The starting design was a 126-residue nanobody (VHH), modelled against a mostly helical patch of L-dopachrome isomerase from Pyrus ussuriensis x Pyrus communis. All structures and outcomes here were computed, so every statement about binding is a prediction and none is a measurement.

Target sequence: MPTFNLFTDVPVDGVVASDILKDATKAVSKIIGKPESYVMILLNRTLPIASACTEEPAVYAELISIGSIGPGVNEKLSSTIAEVLETKLSIDSSRSYIKFYDVERSFFGFNGSTF

Starting binder: DVQLVESGGGLVQAGGSLRVSCAASGRIFDIARMGWFRQAPGKEREFVAAIGWILDYTYYADSVKGRFTISRDSAKNTVYLQMNSLKPEDTAVYYCAAQDFRNSRGAGNEELYSYWGQGTQVTVSS

In silico complex, binder last:
């Protein structure tokens, strides 16, 4: 149910992409406190991005969760994901943005129904 | 509200090994990274190594890469610095330090570390 949608202009090869998916899943699971089996990570790579009037490496991301997020948790998520992106993709954290969405169960569809 | 306690310092001959430890207590869930800084007499305190608290990403100063290994035991909330191939220039007081998530940019930037231990002396004789 936690869904993390990443968008970057960095061309990311399959091995590095797999590493990011693994580490992001682990980070979201540990910080939000839900099993890894409940986590979905999407990595959209090699997209044109302009930020601060440059096309230097950047990330925009969205984290959608049914509860279990808030100011303290969001700080941990932002910090830890920035660490993953700097380590794996050499993206400066000042060019990484995450929007957090706390959604109601009825606004999240799964298995032909809602949560 | 995080307390850090170092142990394991001492005197060792050049080429020898030593392991220092740092135990964290208190609000440990606020910790983003833990690490080690060192200060030799008459010199500024410098970064040595750090390890992430959520993910085990490691960071090393160039002067210690290949010789020092940072690790942690999450069950004991403890970070270890294994120092091998020690040189006289490694002689310093080694401080354990922690960043919280509010100030977690730059693993090597000492101004972003909010919690500090009292330090442990490491002396490497020729």
């Amino acid at each position: 149910m936690p869904t993390f949608n990443l968008f970057t202009d960095v061309p990311v090869d399959g091995v590095v992409a797999s590493d990011i998916l693994k580490d992001a899943t682990k980070a979201v699971s540990k910080i939000i406190g839900k099993p890894e089996s409940y986590v979905m990570i999407l990595l959209n790579r090699t997209l044109p991005i302009a930020s601060a009037c440059t096309e230097e490496p950047a990330v925009y991301a969205e984290l959608i969760s049914i509860g279990s997020i808030g100011p303290g948790v969001n700080e941990k998520l932002s910090s830890t994901i920035a660490e993953v992106l700097e380590t794996k993709l050499s993206i400066d954290s000042s060019r990484s943005y995450i929007k957090f969405y706390d959604v109601e169960r009825s606004f999240f569809g799964f298995n032909g129904s809602t949560f | 509200d995080v307390q850090l306690v170092e142990s394991g310092g001492g005197l060792v001959q050049a080429g020898g090994s030593l392991r220092v430890s740092c135990a964290a207590s208190g609000r440990i869930f606020d910790i983003a990274r833990m690490g080690w800084f060192r200060q030799a007499p008459g010199k500024e305190r410098e970064f040595v190594a750090a390890i992430g608290w959520i993910l085990d990403y490691t960071y090393y100063a160039d002067s210690v890469k290949g010789r020092f290994t940072i690790s942690r035991d999450s069950a004991k909330n403890t970070v270890y610095l294994q120092m091998n191939s020690l040189k006289p220039e490694d002689t310093a007081v080694y401080y354990c330090a922690a960043q919280d998530f509010r100030n977690s940019r730059g693993a090597g930037n000492e101004e972003l570390y909010s919690y500090w231990g009292q330090g442990t002396q490491v002396t490497v004789s020729s």

Numbering is sequential along each chain, with no antibody scheme applied. CDR2 supplied most of the packing: Ile54 lay against the target's Ala27, Lys30, Ile31 and Thr80, its backbone hydrogen-bonded to Lys30, and Leu55 covered the target's Lys26, Ala27 and Thr80. Tyr57 hydrogen-bonded to the target's Asp23 and rested on Asp23, Glu83, Val84 and Thr87. The target's Glu83 also took a hydrogen bond from Tyr59 and a salt bridge from Arg33 in CDR1, while the backbone of Phe29 bonded to the target's Lys76. In CDR3, Phe101 leaned on the target's Lys76 and Ser79, and Ser104 hydrogen-bonded to Ser79. Framework Arg72 sat near a like charge, the target's Lys30.

Each mutant was built on and compared with the reference, the best design up to that point, initially the starting design.

I54V+L55G+Y57I made the nanobody a far poorer predicted binder than the reference. The mutant could not be placed reliably on the target. All of these edits shrank CDR2 packing residues, and Ile57 lacked the hydroxyl that could bond to the target's Asp23, so the loop probably lost too much of its grip.

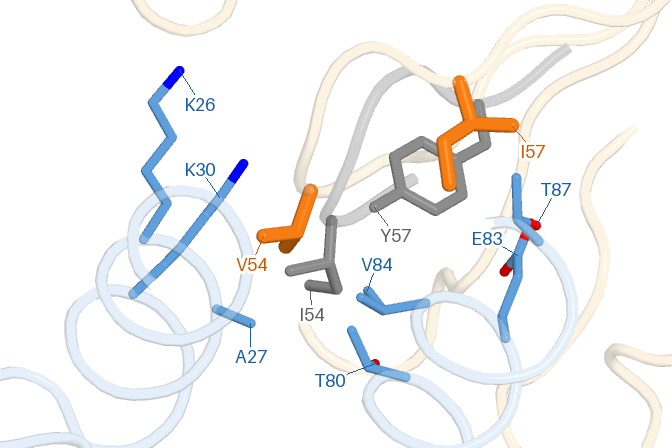
I54V and Y57I near the target's Ala27, Lys30, Thr80 and Val84, with old side chains gray, new ones orange and target residues blue. Dashes in these pictures mark polar contacts in a single prediction; only those that persist from model to model count as bonds in the text.

A32H+R102H+S104Q came out behind the reference in predicted binding. His32 pressed on the target's Ser79, and His102 hydrogen-bonded to the target's Glu75, which arginine had only grazed. However, Gln104 traded the serine's hydrogen bond for plain packing on Ser79, and Phe101 came off that residue, perhaps crowded out by the larger side chains.

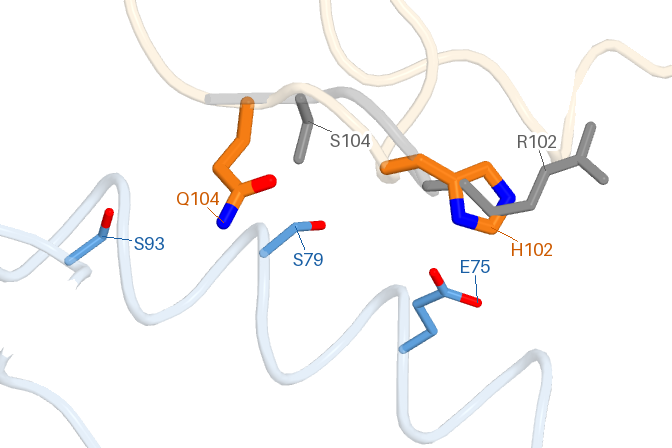
S104Q and R102H with the target's Glu75, Ser79 and Ser93.

For A32T+L55F+Y57P, modelled association was strongly disfavored relative to the reference. Phe55 spread further, reaching the target's Asp23 and Val84, and Phe29 gained packing, but neither Thr32 nor Pro57 held a contact. Tyr59 lost the target's Glu83, Ile54 left Thr80 and Phe101 left Ser79, suggesting that the whole binder had shifted.

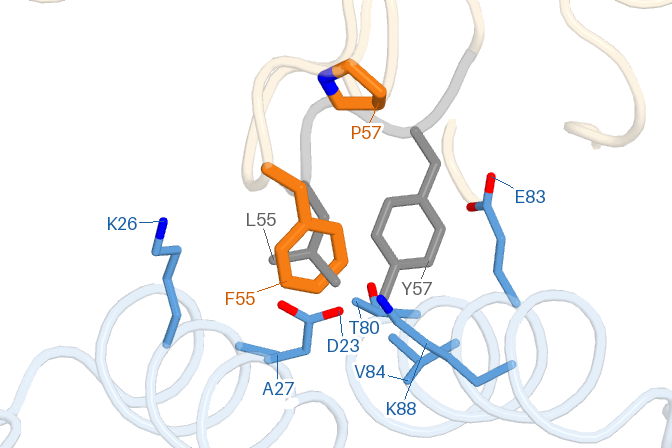
L55F and Y57P with the target's Asp23, Ala27, Thr80 and Val84.

With L55F+F101S+S104Q, the predicted interaction was badly undermined, and no dependable pose emerged. Serine could hardly replace the ring of Phe101 on the target's Lys76 and Ser79, though the other edits may have contributed.

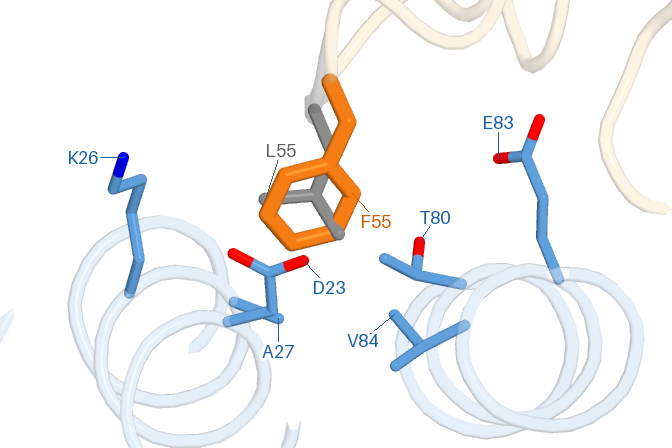
L55F with the target's Asp23, Lys26, Ala27 and Thr80.

R33Y+R102K+S104R left predicted binding about where it was. Tyr33 replaced the salt bridge to the target's Glu83 with a hydrogen bond and packing, Lys102 grazed Glu75 as before, and Arg104 lost the bond to Ser79. A neutral donor at position 33 apparently could serve, and the reference stayed.

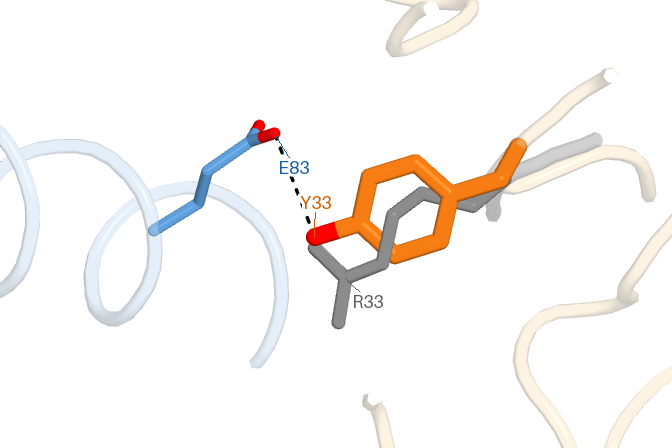
R33Y with the target's Glu83.

R33L+F101V+R102Y gave a much weaker predicted binder than the reference. Leu33 offered the target's Glu83 neither charge nor hydrogen bond, and Val101 merely brushed Glu75, abandoning Lys76 and Ser79. Ser104 also lost its hydrogen bond. Tyr102 settled on the target's Ser79 and Glu83, and the binder's Ile31 gained a backbone bond to Lys76, but these evidently did not compensate.

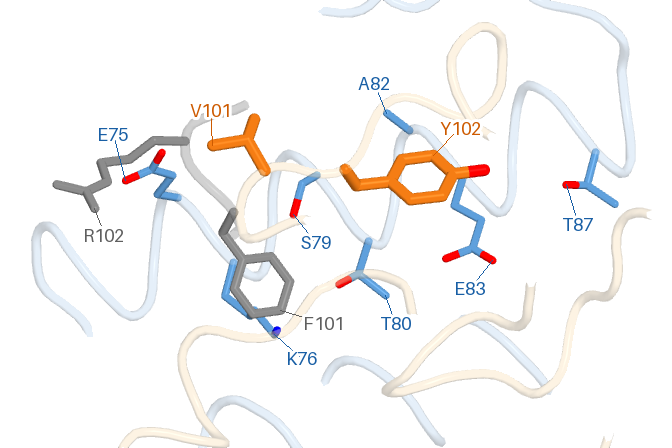
F101V and R102Y with the target's Glu75, Lys76, Ser79 and Glu83.

F29L+R33E+G52P fell far behind the reference in the prediction, without a trustworthy pose. Glu33 would face the target's Glu83 with a like charge, and proline in place of flexible Gly52 could distort CDR2. Either seemed a likelier cause than Leu29, since Phe29 had bonded through its backbone.

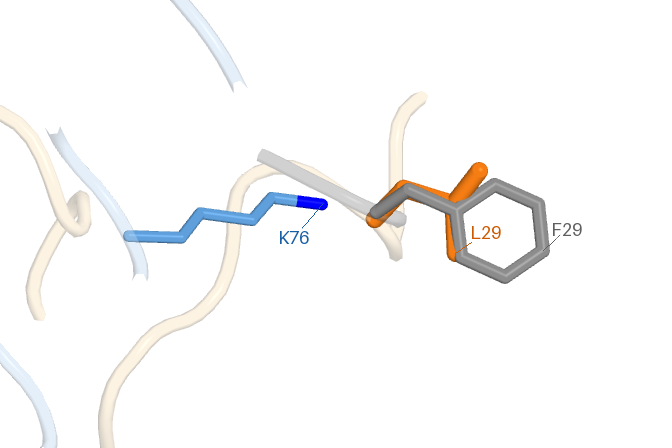
F29L with the target's Lys76.

For A32L+G52K+Y57K, computed association was heavily disfavored, and the binding pose was uncertain. Lysines might seem suited to the target's Asp23 and Glu83, but Lys57 gave up a broad aromatic surface, while Leu32 and Lys52 added bulk where small residues had lain near the target's Ser79 and Glu83.

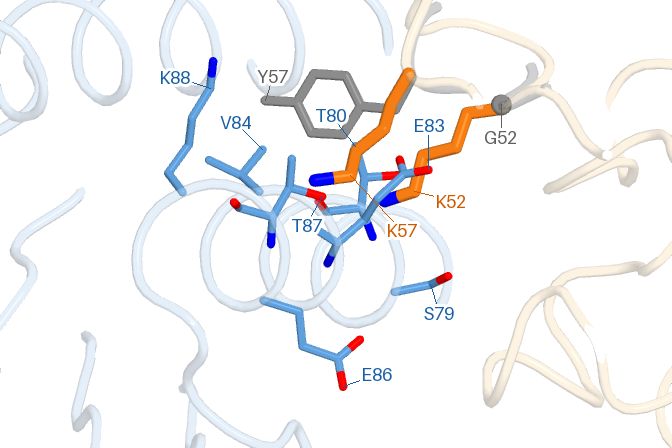
Y57K and G52K, laid onto the earlier design's pose, with the target's Ser79, Glu83, Val84 and Thr87.

Once L55P+F101A+R102W was made, the predicted interaction was severely weakened, leaving no credible placement. Pro55 and Ala101 cut back packing side chains in both CDR2 and CDR3, a loss that tryptophan at the rim, by the target's Glu75, presumably could not repair.

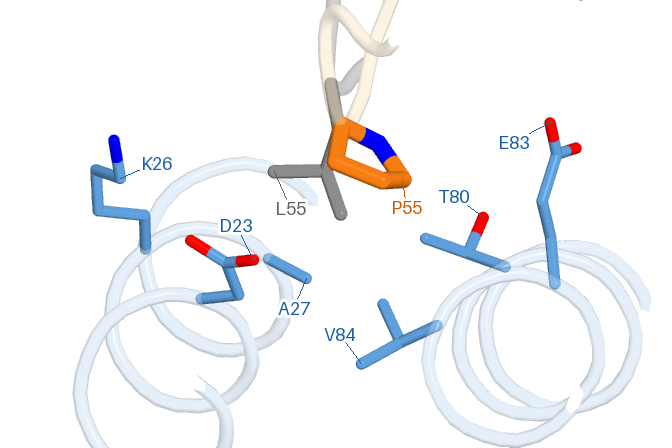
L55P with the target's Lys26, Ala27, Thr80 and Val84.

L55V+R102S+S104V shifted predicted binding unfavorably. The shorter Val55 rested on the target's Val84 instead of Lys26, Ala27 and Thr80, and Val104 could not hydrogen-bond to Ser79. Ser102 stayed marginal. Although Tyr57 picked up the target's Lys88, the loss of leucine's reach was a plausible cost.

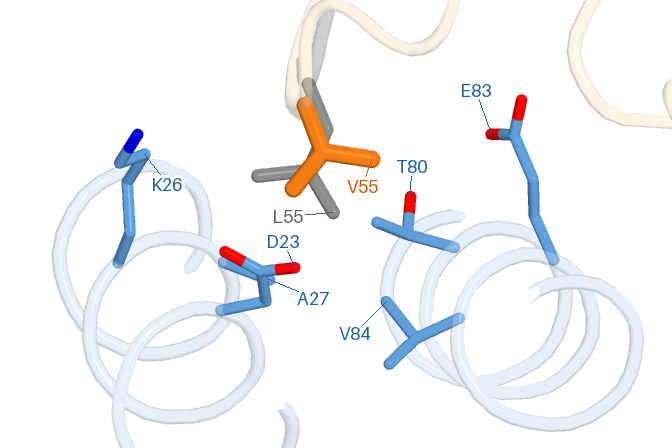
L55V with the target's Lys26, Ala27, Thr80 and Val84.

F29D+G52S+S114A made the nanobody a better predicted binder and became the reference. Ser52 added a hydrogen bond to the target's Glu83, which glycine had scarcely touched. Asp29 kept the backbone bond to the target's Lys76 and may have suited its positive charge, though no salt bridge appeared. Position 114 stayed out of contact. The new bond was the most visible explanation, but its effect was not isolated.

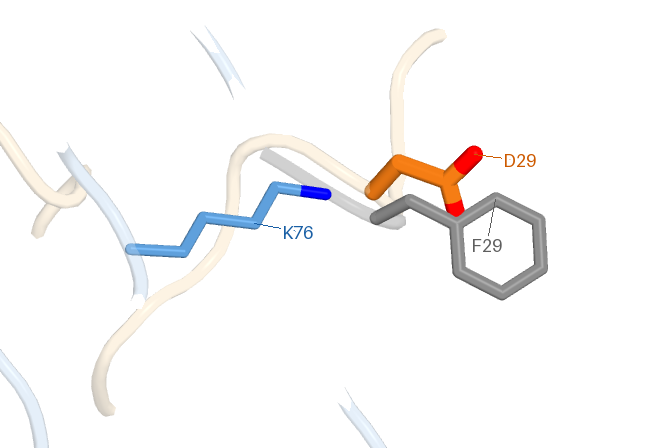
F29D with the target's Lys76.

M34V+S104A+A107P came out ahead of the reference in modelled binding and was carried forward. Ala104 gave up the hydrogen bond to the target's Ser79, while the backbone of Phe101 gained one to that residue. Neither Val34 nor Pro107 had a steady contact, so any benefit from them was probably indirect, such as proline stiffening CDR3.

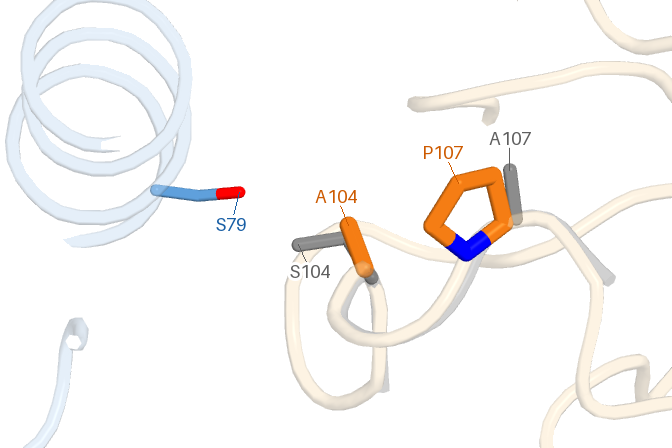
S104A and A107P with the target's Ser79.

For L55M+Y59H+F101P, predicted association was less favorable than for the reference. Met55 kept leucine's contacts, which by then included the target's Asp23, and added Val84. But His59 no longer bonded to the target's Glu83, and Pro101 lay on Glu75 and Lys76, losing both packing and backbone bond at Ser79. Asp29 lost its bond too, and Ile54 and Tyr57 shed some packing, suggesting a general loosening.

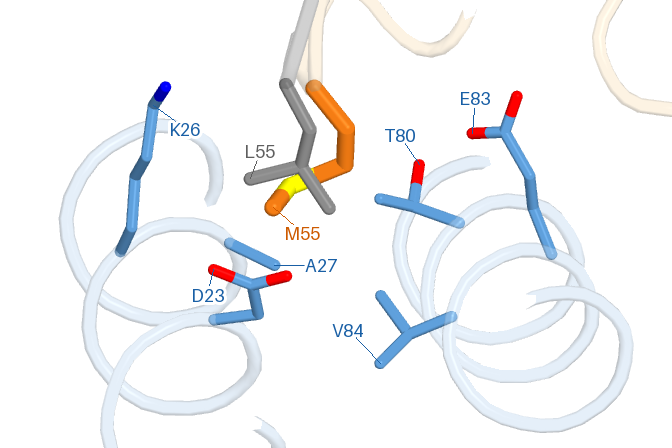
L55M with the target's Asp23, Lys26, Ala27 and Val84.

With D29Y+F101K+R102L, the modelled interaction was undermined. Tyr29 kept the backbone bond and added packing on the target's Lys76. Lys101, though, let go of Lys76 and Ser79 and only skimmed Glu75, possibly repelled by Lys76. Leu102 lost the packing on the target's Glu75 that Arg102 made in this reference.

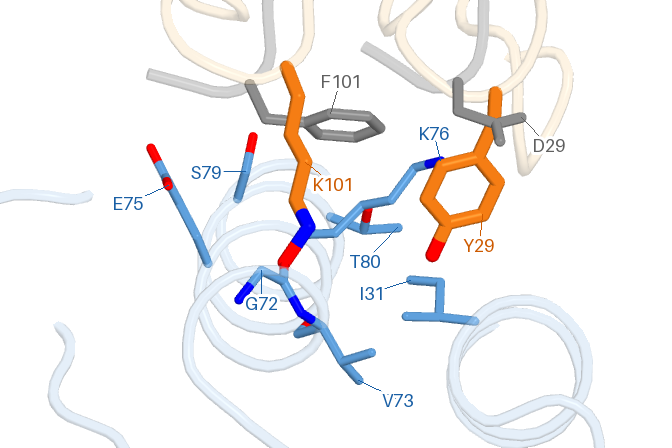
F101K and D29Y with the target's Glu75, Lys76 and Ser79.

I28T+W53L+I54V shifted predicted binding favorably and became the reference. Val54 reproduced the isoleucine's packing and its backbone bond to the target's Lys30, suggesting that I54V alone had not caused the first mutant's decline. Positions 28 and 53 had no steady contact before or after, and Leu55 slipped off the target's Asp23, so the contacts did not explain the gain.

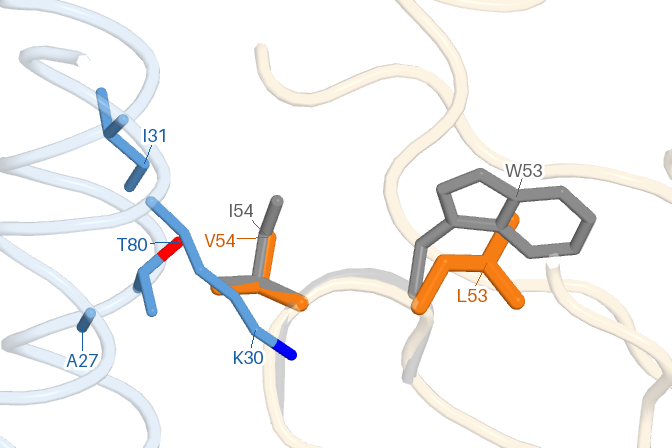
I54V and W53L with the target's Ala27, Lys30, Ile31 and Thr80.

D30S+Y59T+F101L yielded a far poorer predicted binder than the reference. Leu101 retained the phenylalanine's contacts and added the target's Glu75. The short Thr59 lost the hydrogen bond to the target's Glu83, and Ser30 lost the aspartate's light touch on Lys76. Losing Tyr59 was the clearest suspect, although the removed charge or the Phe101 ring may also have mattered.

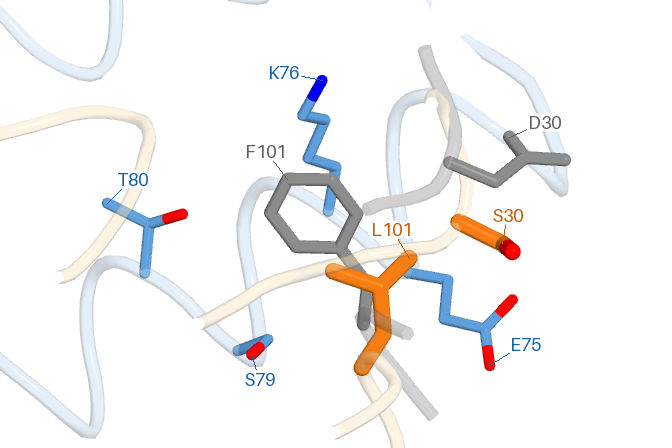
F101L and D30S with the target's Glu75, Lys76, Ser79 and Thr80.

The best design overall carried I28T+F29D+M34V+G52S+W53L+I54V+S104A+A107P+S114A. It had a confidently modelled interface and was predicted to bind far better than the starting design.

Final binder: DVQLVESGGGLVQAGGSLRVSCAASGRTDDIARVGWFRQAPGKEREFVAAISLVLDYTYYADSVKGRFTISRDSAKNTVYLQMNSLKPEDTAVYYCAAQDFRNARGPGNEELYAYWGQGTQVTVSS

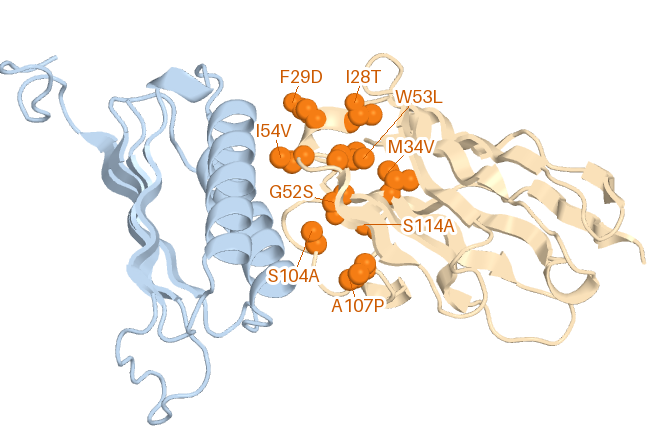
The whole final complex, with the target pale blue, the binder pale orange and side chains that differ from the start as orange spheres.

The predictions favored a nonpolar CDR2 surface over the target's Ala27, Ile31 and Thr80, with valine or isoleucine at binder position 54 and leucine at 55, flanked by Tyr57 spanning the target's Asp23 to Thr87. They favored surrounding the target's Glu83 with hydrogen-bond donors: Arg33 (tyrosine appeared tolerable), a small Ser52 and a long Tyr59. On the CDR3 side, they favored Phe101 on the target's Lys76 and Ser79, with Arg102 by Glu75 and a small residue at 104, whose hydroxyl seemed dispensable. Position 29 held the target's Lys76 through its backbone and accepted aspartate.

Every mutant that replaced Leu55, Tyr57, Tyr59 or Phe101 was predicted to bind worse, as were those with an acidic or aliphatic residue at 33, or proline or lysine at 52. Because edits always came in groups, these were patterns rather than proven individual effects. Overall, the predictions favored preserving those anchors and making modest edits around them over trading any of them for extra contacts elsewhere.